# A nanobody against a Mucoromycotina protein-tyrosine phosphatase

The starting design is a 120-residue nanobody that lays its CDR3 loop alongside a strand of the target, with CDR1 and CDR2 touching nearby. The target is a protein-tyrosine phosphatase from Mucoromycotina, possibly just one domain of it. All structures and binding effects described here are computed, not measured.

Target sequence: MPGLPPLIPPFRFAAVEDNVFRGGFPKLRNLRFIKRLHLKTLLSLTPDPLPEEIQQFCNEQDITMIHLKVDKMKEDNIPLTYTRTIVAIQTIIDPTNLPIYIHCLDGSDVIGLVVGCLRKLEMWNTSSAMGEYLR

Starting nanobody: QVQLVESGGGLVQPGGSLRLSCAASGFTFSTSYMSWVRQAPGEGFEWVSSITPRGRIIDGDSAKGRFTTSRDDAKNTLYLQMSNLQPEDTGVYYCATSKVITFDDDYDSWGQGTQVTVSS

Structure prediction before any mutation:
Amino acid sequence: MPGLPPLIPPFRFAAVEDNVFRGGFPKLRNLRFIKRLHLKTLLSLTPDPLPEEIQQFCNEQDITMIHLKVDKMKEDNIPLTYTRTIVAIQTIIDPTNLPIYIHCLDGSDVIGLVVGCLRKLEMWNTSSAMGEYLR
Amino acid sequence: QVQLVESGGGLVQPGGSLRLSCAASGFTFSTSYMSWVRQAPGEGFEWVSSITPRGRIIDGDSAKGRFTTSRDDAKNTLYLQMSNLQPEDTGVYYCATSKVITFDDDYDSWGQGTQVTVSS
Repeated sequence: MPGLPPLIPPFRFAAVEDNVFRGGFPKLRNLRFIKRLHLKTLLSLTPDPLPEEIQQFCNEQDITMIHLKVDKMKEDNIPLTYTRTIVAIQTIIDPTNLPIYIHCLDGSDVIGLVVGCLRKLEMWNTSSAMGEYLR
Repeated sequence: QVQLVESGGGLVQPGGSLRLSCAASGFTFSTSYMSWVRQAPGEGFEWVSSITPRGRIIDGDSAKGRFTTSRDDAKNTLYLQMSNLQPEDTGVYYCATSKVITFDDDYDSWGQGTQVTVSS
């Protein structure tokens, strides 16, 4: 029999760490791939919430949708404030939200900032050879 | 059409408790995200808590350890049990509905609010 269509990840999809995924705006063609992640939470860092079709998918899959409004802006403006960056980080590190997919429009600028901040926090926690005790 | 009517606010002493209610009508309550949002005098809106259709509660910093959000889908009612109230909790408390959890003012519908005043 012909096989199913290939699984198509969102643009710039990547695993940040166990149960933490990043990428671009999810499209209908990505939903079969996203379903296999078994997400608890989908965090959108976008100007607008997800479209109705994607919201319906999330509701059917019991995926909690969280929207942090972020303007789509040029390099002159910081599209993500310090306070909203902290909220995003707090959402990601809360184990009750995992597995989590975090995304913006193109999977690059805004998400890159958030992931960079998360990794700096993780490096600080392990920089004093304290990682074994803080796990 | 869509109506959200908050009640249960009032004047309370520091350390006191209040239970807010929000009666909902004109939409399918059981499939909606519901939120409590407050506004102190002269300030912007502060997200207090949200509850998903399936009962998952997400609390803001102001709610953790002191406030408990719940919903009764049979009565189309959202609740906020507040304890150990402090003057900083003074403000108008709004019930709001949305299709996602949001921390901005971008809710589908708002109630008129109920005043909570904690006098020191």

Numbering runs sequentially along each chain and follows no antibody scheme. In CDR3, Ile101 forms backbone hydrogen bonds with target Met65 and His67, Phe103 rests against target Ile66, Leu68 and Val87, and Asp104 makes a salt bridge with target Arg84. In CDR2, Arg54 pairs with target Asp62, while Arg56 hydrogen-bonds to target Thr41, Thr64, Thr96 and Asn97.

Each round makes replacements in the nanobody and is compared with the parent sequence, the best design up to that point.

## CDR2 and the paired strand

Round 1 changes arginine 56 to isoleucine, and the design ranks far lower. No reliable pose emerges. Isoleucine cannot supply the arginine's hydrogen bonds, which probably outweigh the cost of its positive charge lying near target Lys40.

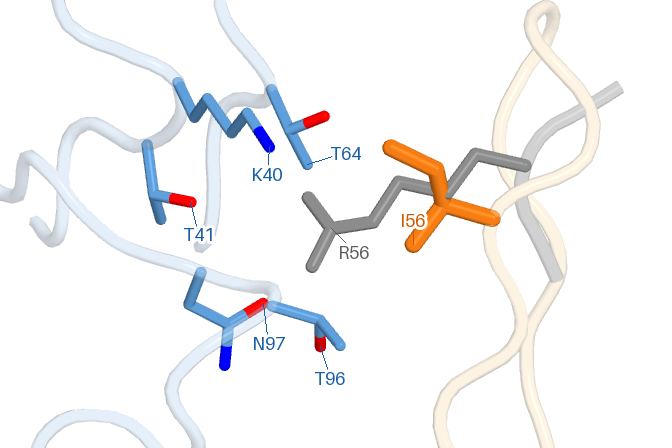
Arginine 56 to isoleucine near target Lys40, Thr41, Thr64 and Asn97, with the old side chain gray, the new one orange and target residues blue. Only one of the repeated predictions is pictured each time, with dashes for its possible hydrogen bonds; the text follows the consensus of the predictions, so the two can differ.

Round 2 combines tyrosine 33 to phenylalanine, arginine 56 to tyrosine and isoleucine 101 to phenylalanine. It ranks far lower, and its placement is uncertain. The replacements remove the hydroxyl available to bond with the backbone of target Met65, disturb the network at 56 and add bulk to the paired strand. Their effects cannot be separated.

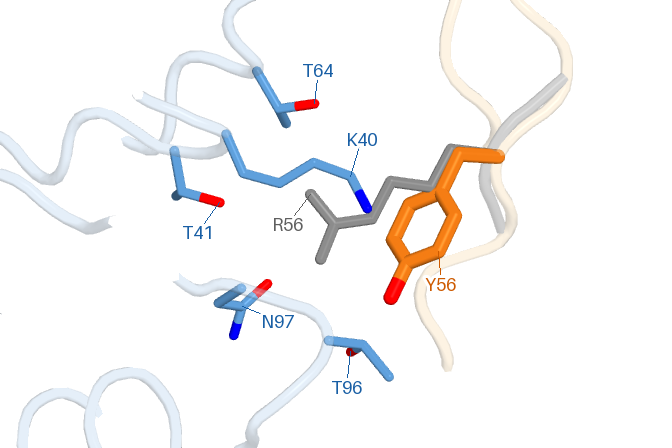
Arginine 56 to tyrosine, laid onto the earlier pose beside target Lys40, Thr41, Thr64 and Asn97.

Round 3 brings valine 100 to phenylalanine, isoleucine 101 to valine and tyrosine 107 to phenylalanine. This variant ranks higher and becomes the parent sequence. Where Val100 touched only target Met65, the ring also reaches Pro49, Gln55 and His67. Val101 keeps the backbone pairing, Phe107 makes no lasting contact, and the nanobody's Asp106 gains a hydrogen bond to target His67. Broader packing at 100 is a plausible cause, though it is not isolated.

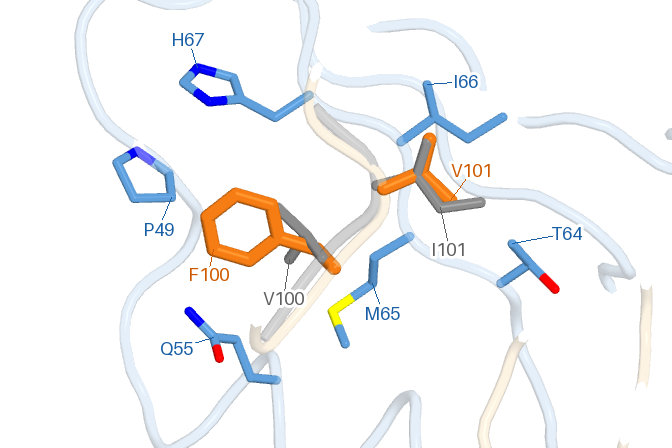
Valine 100 to phenylalanine and isoleucine 101 to valine, with target Pro49, Gln55, Met65, Ile66 and His67.

In round 4, arginine 56 to phenylalanine leaves the ranking about level, and the parent sequence stays. The nanobody shifts, and the ring settles against target Thr91, Asp94 and Asn97, while its Ile58 reaches target Val87. New packing seems to offset the lost hydrogen bonds, so arginine is not the only workable residue here.

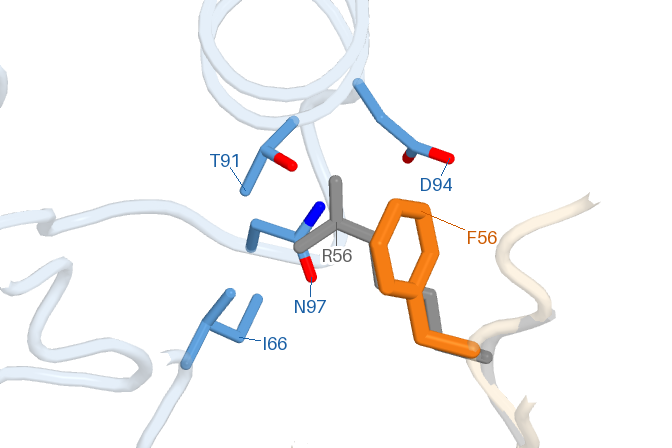
Arginine 56 to phenylalanine, with the old binder laid onto the new pose near target Thr91, Asp94 and Asn97.

## Along CDR3

Round 5 tries valine 101 to tryptophan, aspartate 105 to alanine and aspartate 106 to serine, and ranks far lower. The complex cannot be modelled with confidence. Tryptophan may crowd the strand pairing, but the acidic groups that met target Lys69 and His67 disappear too.

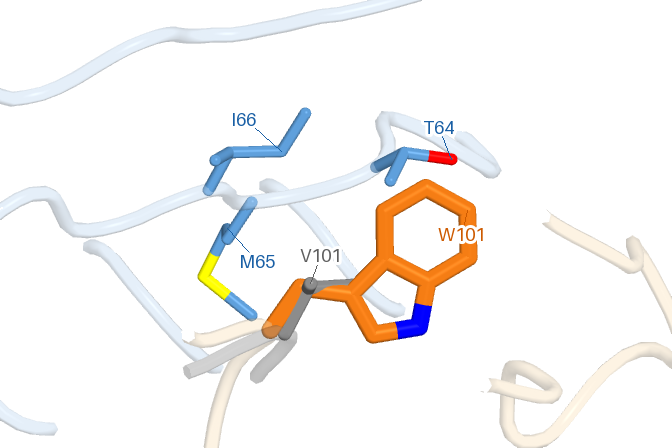
Valine 101 to tryptophan beside target Thr64, Met65 and Ile66.

With threonine 102 to histidine, round 6 ranks far lower. Threonine only grazed target His67, whereas histidine presses against it. Meanwhile the nanobody's Asp104 loses target Lys69 and Arg84, and its Asp106 loses target His67. The larger side chain appears to gain one contact by displacing the loop beyond it.

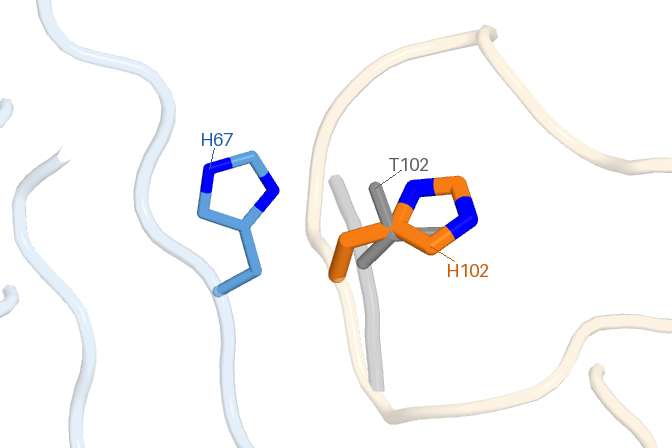
Threonine 102 to histidine next to target His67.

Round 7, aspartate 104 to leucine, ranks lower. The aspartate lay against target Lys69 and paired with Arg84, but leucine finds no steady partner. The nanobody's Asp105 takes over both contacts, which may soften the loss and suggests that this basic patch favors a carboxylate.

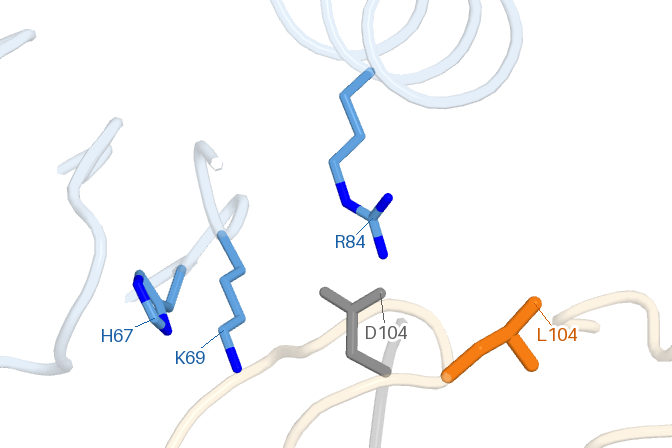
Aspartate 104 to leucine near target His67, Lys69 and Arg84.

Round 8 changes lysine 99 to glutamine, phenylalanine 100 to aspartate and valine 101 to methionine. The result ranks far lower and has no dependable pose. A charge against target Pro49 and Met65 is probably costly, and methionine lacks the beta-branching that suits a strand, but no single replacement can be blamed.

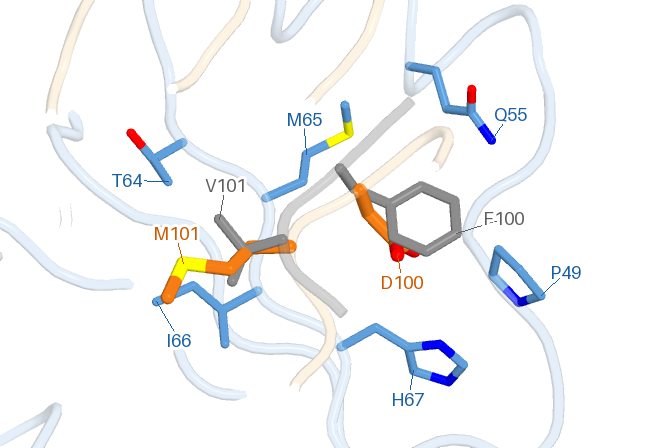
Phenylalanine 100 to aspartate and valine 101 to methionine, with target Pro49, Gln55, Met65, Ile66 and His67.

## The strand and its flanks

Tyrosine 33 to arginine, arginine 56 to tyrosine and valine 101 to asparagine make up round 9, which ranks far lower. Its binding mode is unresolved. As in round 2, three positions that hydrogen-bonded to the target change at once, so tyrosine at 56 cannot be judged alone.

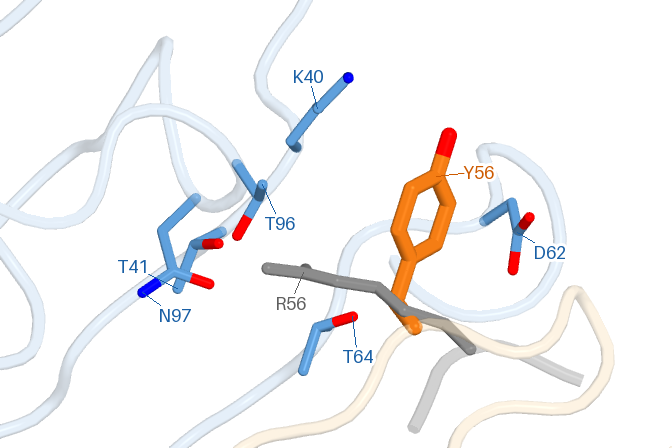
Arginine 56 to tyrosine among target Lys40, Thr41, Asp62, Thr64 and Asn97.

Round 10 introduces isoleucine 58 to alanine, valine 101 to isoleucine and aspartate 106 to isoleucine, and ranks far lower. Ile101 preserves the backbone pairing. However, Ile106 cannot hydrogen-bond to target His67, Ala58 loses a faint contact with target Thr64, and the nanobody's Thr52 and Arg56 stop packing against target Thr64 and Lys40, respectively. A loosened CDR2 may contribute.

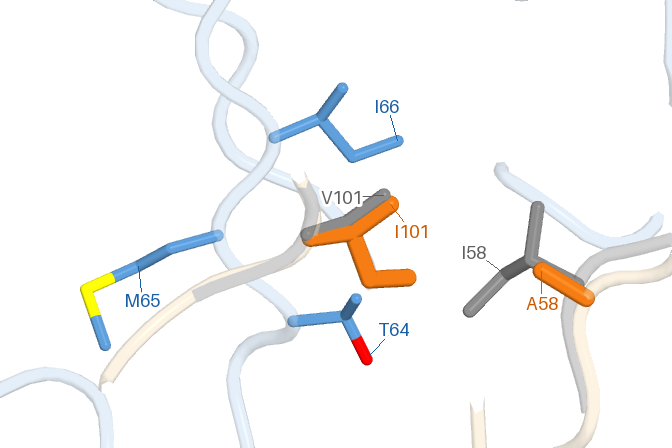
Isoleucine 58 to alanine and valine 101 to isoleucine near target Thr64, Met65 and Ile66.

Round 11 also ranks far lower, with arginine 54 to tyrosine, arginine 56 to asparagine and valine 101 to isoleucine. Tyr54 hydrogen-bonds to target Asn59 but cannot form the salt bridge with Asp62. Asn56, apparently too short for the arginine's network, only brushes target Lys40 and Thr64. Ile101 keeps the strand paired, so CDR2 is the likelier source of the decline.

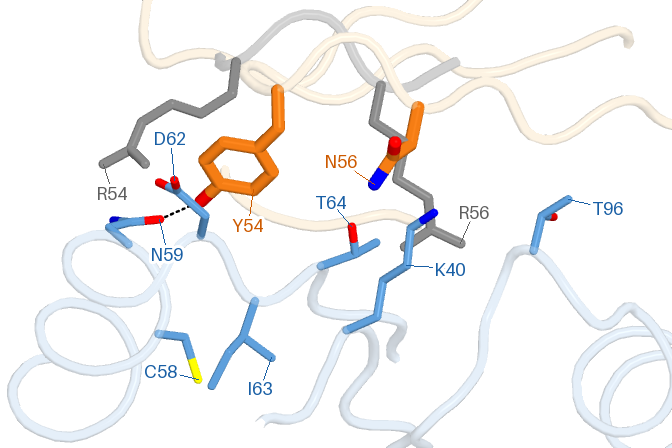
Arginine 54 to tyrosine and arginine 56 to asparagine, with target Lys40, Asn59, Asp62 and Thr64.

Round 12 changes aspartate 105 to leucine, ranks higher and supplies the new parent sequence. The contacts do not explain this. Leucine gives up a salt bridge with target Lys69 and makes no stable contact. The salt bridge from Arg54 to target Asp62 and the hydrogen bond from Asp106 to target His67 also vanish, so none of these three links seems essential.

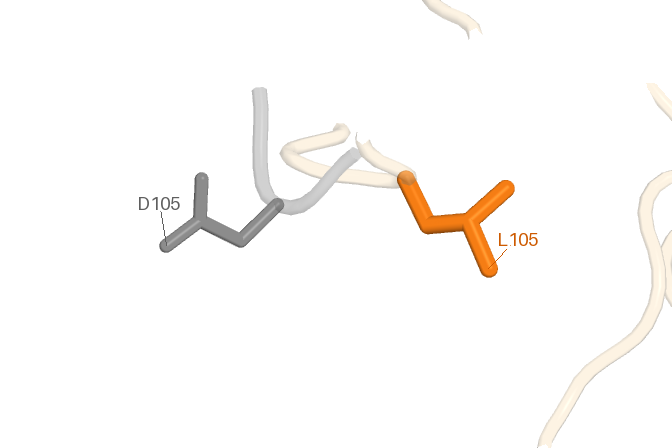
Aspartate 105 to leucine, with the old binder laid onto the new pose and no target residue close enough to draw.

In round 13, isoleucine 58 to valine ranks far lower. Both side chains merely skim target Thr64, so the contacts offer no reason for so large an effect.

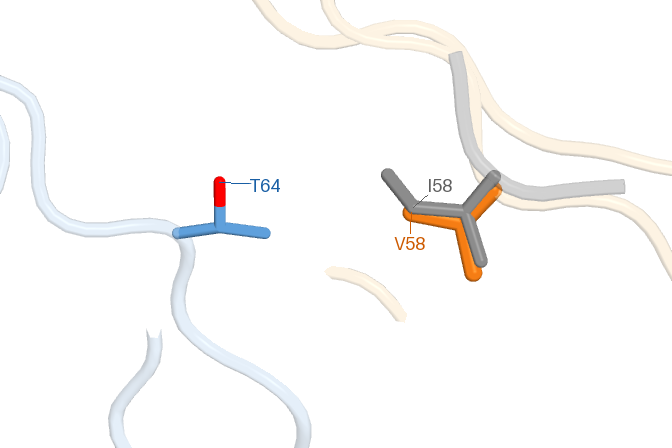
Isoleucine 58 to valine beside target Thr64.

## Side chains of CDR2 and CDR3

Round 14 combines lysine 99 to asparagine, phenylalanine 100 to methionine and aspartate 104 to tyrosine. It ranks far lower, without a trustworthy pose. The old residues met target Gln55, the Pro49 patch and Arg84, respectively. Losing the acid fits round 7, though the other replacements may add to the cost.

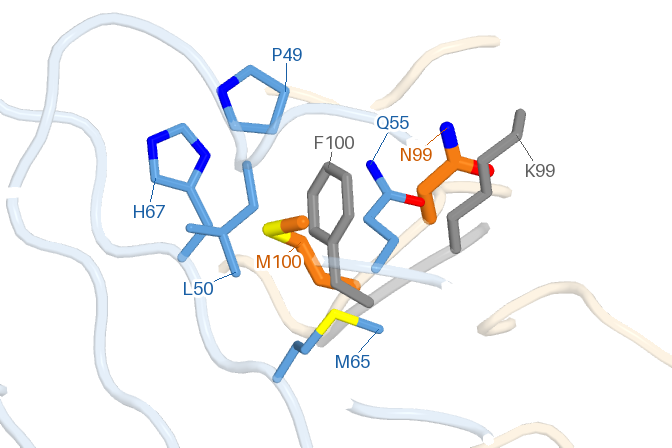
Lysine 99 to asparagine and phenylalanine 100 to methionine, with target Pro49, Gln55, Met65 and His67.

Round 15 makes the replacements threonine 52 to valine, arginine 54 to leucine and threonine 102 to alanine, and the design ranks far lower. Val52 scarcely reaches target Thr64, where threonine packed. Leu54 still meets target Asp62 but cannot hydrogen-bond to the backbone of Asn59 and Glu60. Ala102 grazes target His67 as before, while the nanobody's Asp104 loses target Lys69. Several small losses may be adding up.

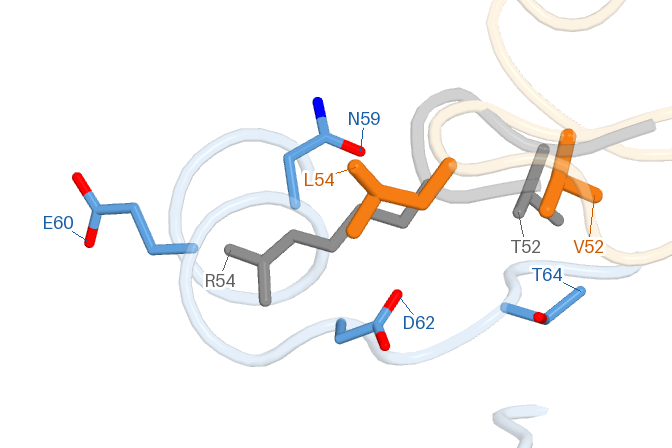
Threonine 52 to valine and arginine 54 to leucine near target Asn59, Glu60, Asp62 and Thr64.

Round 16, with arginine 54 to glycine, isoleucine 57 to valine and phenylalanine 100 to valine, ranks lower. Glycine gives up the arginine's hydrogen bonds, and position 57 stays clear of the target. Val100 touches the same target residues as the ring, presumably over less area, and the nanobody's Phe103 loses target Leu68.

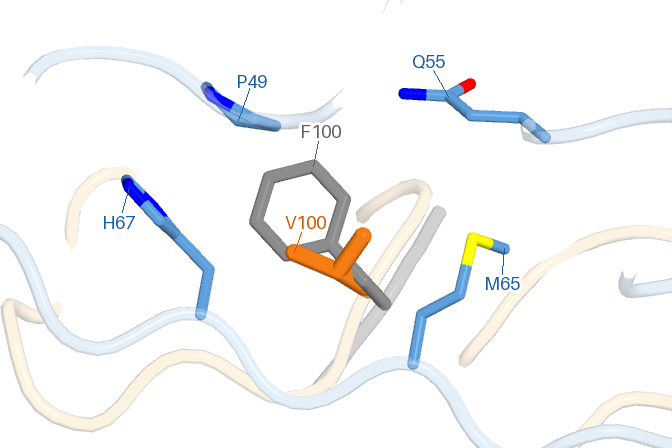
Phenylalanine 100 to valine, with target Pro49, Gln55, Met65 and His67.

Arginine 54 to glycine alone, in round 17, ranks far lower. The bonds to the backbone of target Asn59 and Glu60 are gone and little contact with Asp62 remains, suggesting that the arginine's polar reach matters. The contacts do not show why the drop exceeds that of round 16.

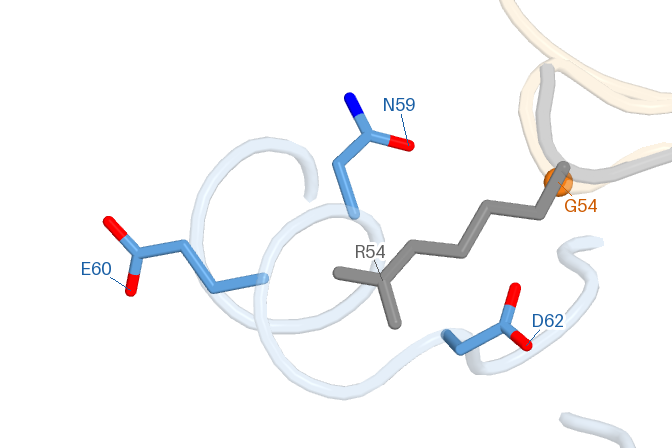
Arginine 54 to glycine beside target Asn59, Glu60 and Asp62.

Round 18 brings isoleucine 57 to valine, isoleucine 58 to valine and phenylalanine 103 to leucine. It ranks higher and is carried forward. Leu103 gives up target Val87, keeps Ile66 and Leu68, and adds a backbone hydrogen bond with His67. Val57 makes no steady contact, and Val58 only light ones. The nanobody's framework Lys64 gains a salt bridge with target Asp94. A smaller residue at 103 may let the strands pair further, but it is not tested alone. Valine at 58, costly in round 13, evidently depends on its context.

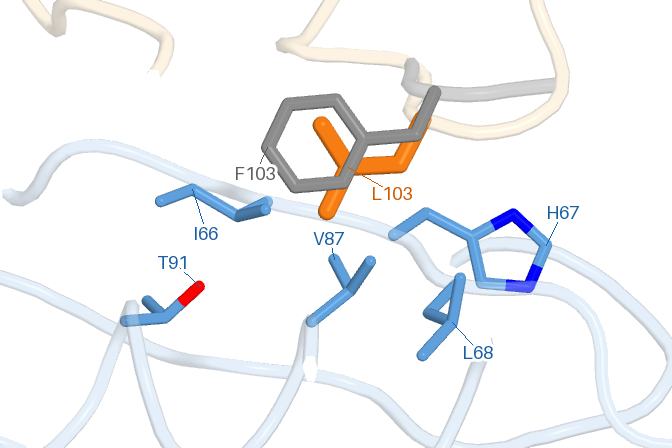
Phenylalanine 103 to leucine among target Ile66, His67, Leu68 and Val87.

## What this target wants

The round 18 design, which also carries the replacements from rounds 3 and 12, is the best overall. It ranks far higher than the start, and its interface is predicted with confidence.

Final nanobody: QVQLVESGGGLVQPGGSLRLSCAASGFTFSTSYMSWVRQAPGEGFEWVSSITPRGRVVDGDSAKGRFTTSRDDAKNTLYLQMSNLQPEDTGVYYCATSKFVTLDLDFDSWGQGTQVTVSS

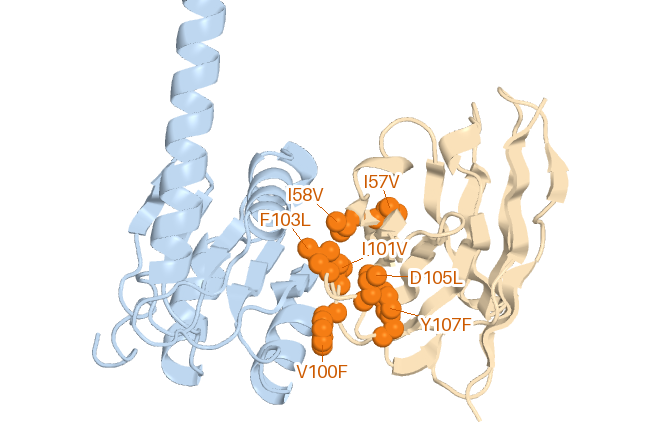
The final complex, with the target pale blue, the nanobody pale orange and side chains that differ from the start as orange spheres.

The predictions favor a CDR3 that pairs, backbone to backbone, with target Met65 and His67. They favor a beta-branched residue such as valine at nanobody position 101, flanked by hydrophobic side chains: phenylalanine at 100 against target Pro49, Met65 and His67, and leucine at 103 against target Ile66 and Leu68. Position 104 does best as an acid facing target Lys69 and Arg84, whereas 105 ranks higher as leucine than as aspartate.

Beside the strand, the best design keeps Tyr33 against target Met65, Thr52 against target Thr64 and Arg54 against target Asp62. Its Arg56 hydrogen-bonds to target Thr41, Thr64 and Asn97, although phenylalanine there ranks about level in a shifted pose.

The predictions argue against glycine at 54, isoleucine at 56, histidine at 102 and leucine at 104, each tested alone. Shortening 58 calls for caution. Bulky, unbranched or polar residues at 101 also look risky, though that evidence comes only from combined replacements.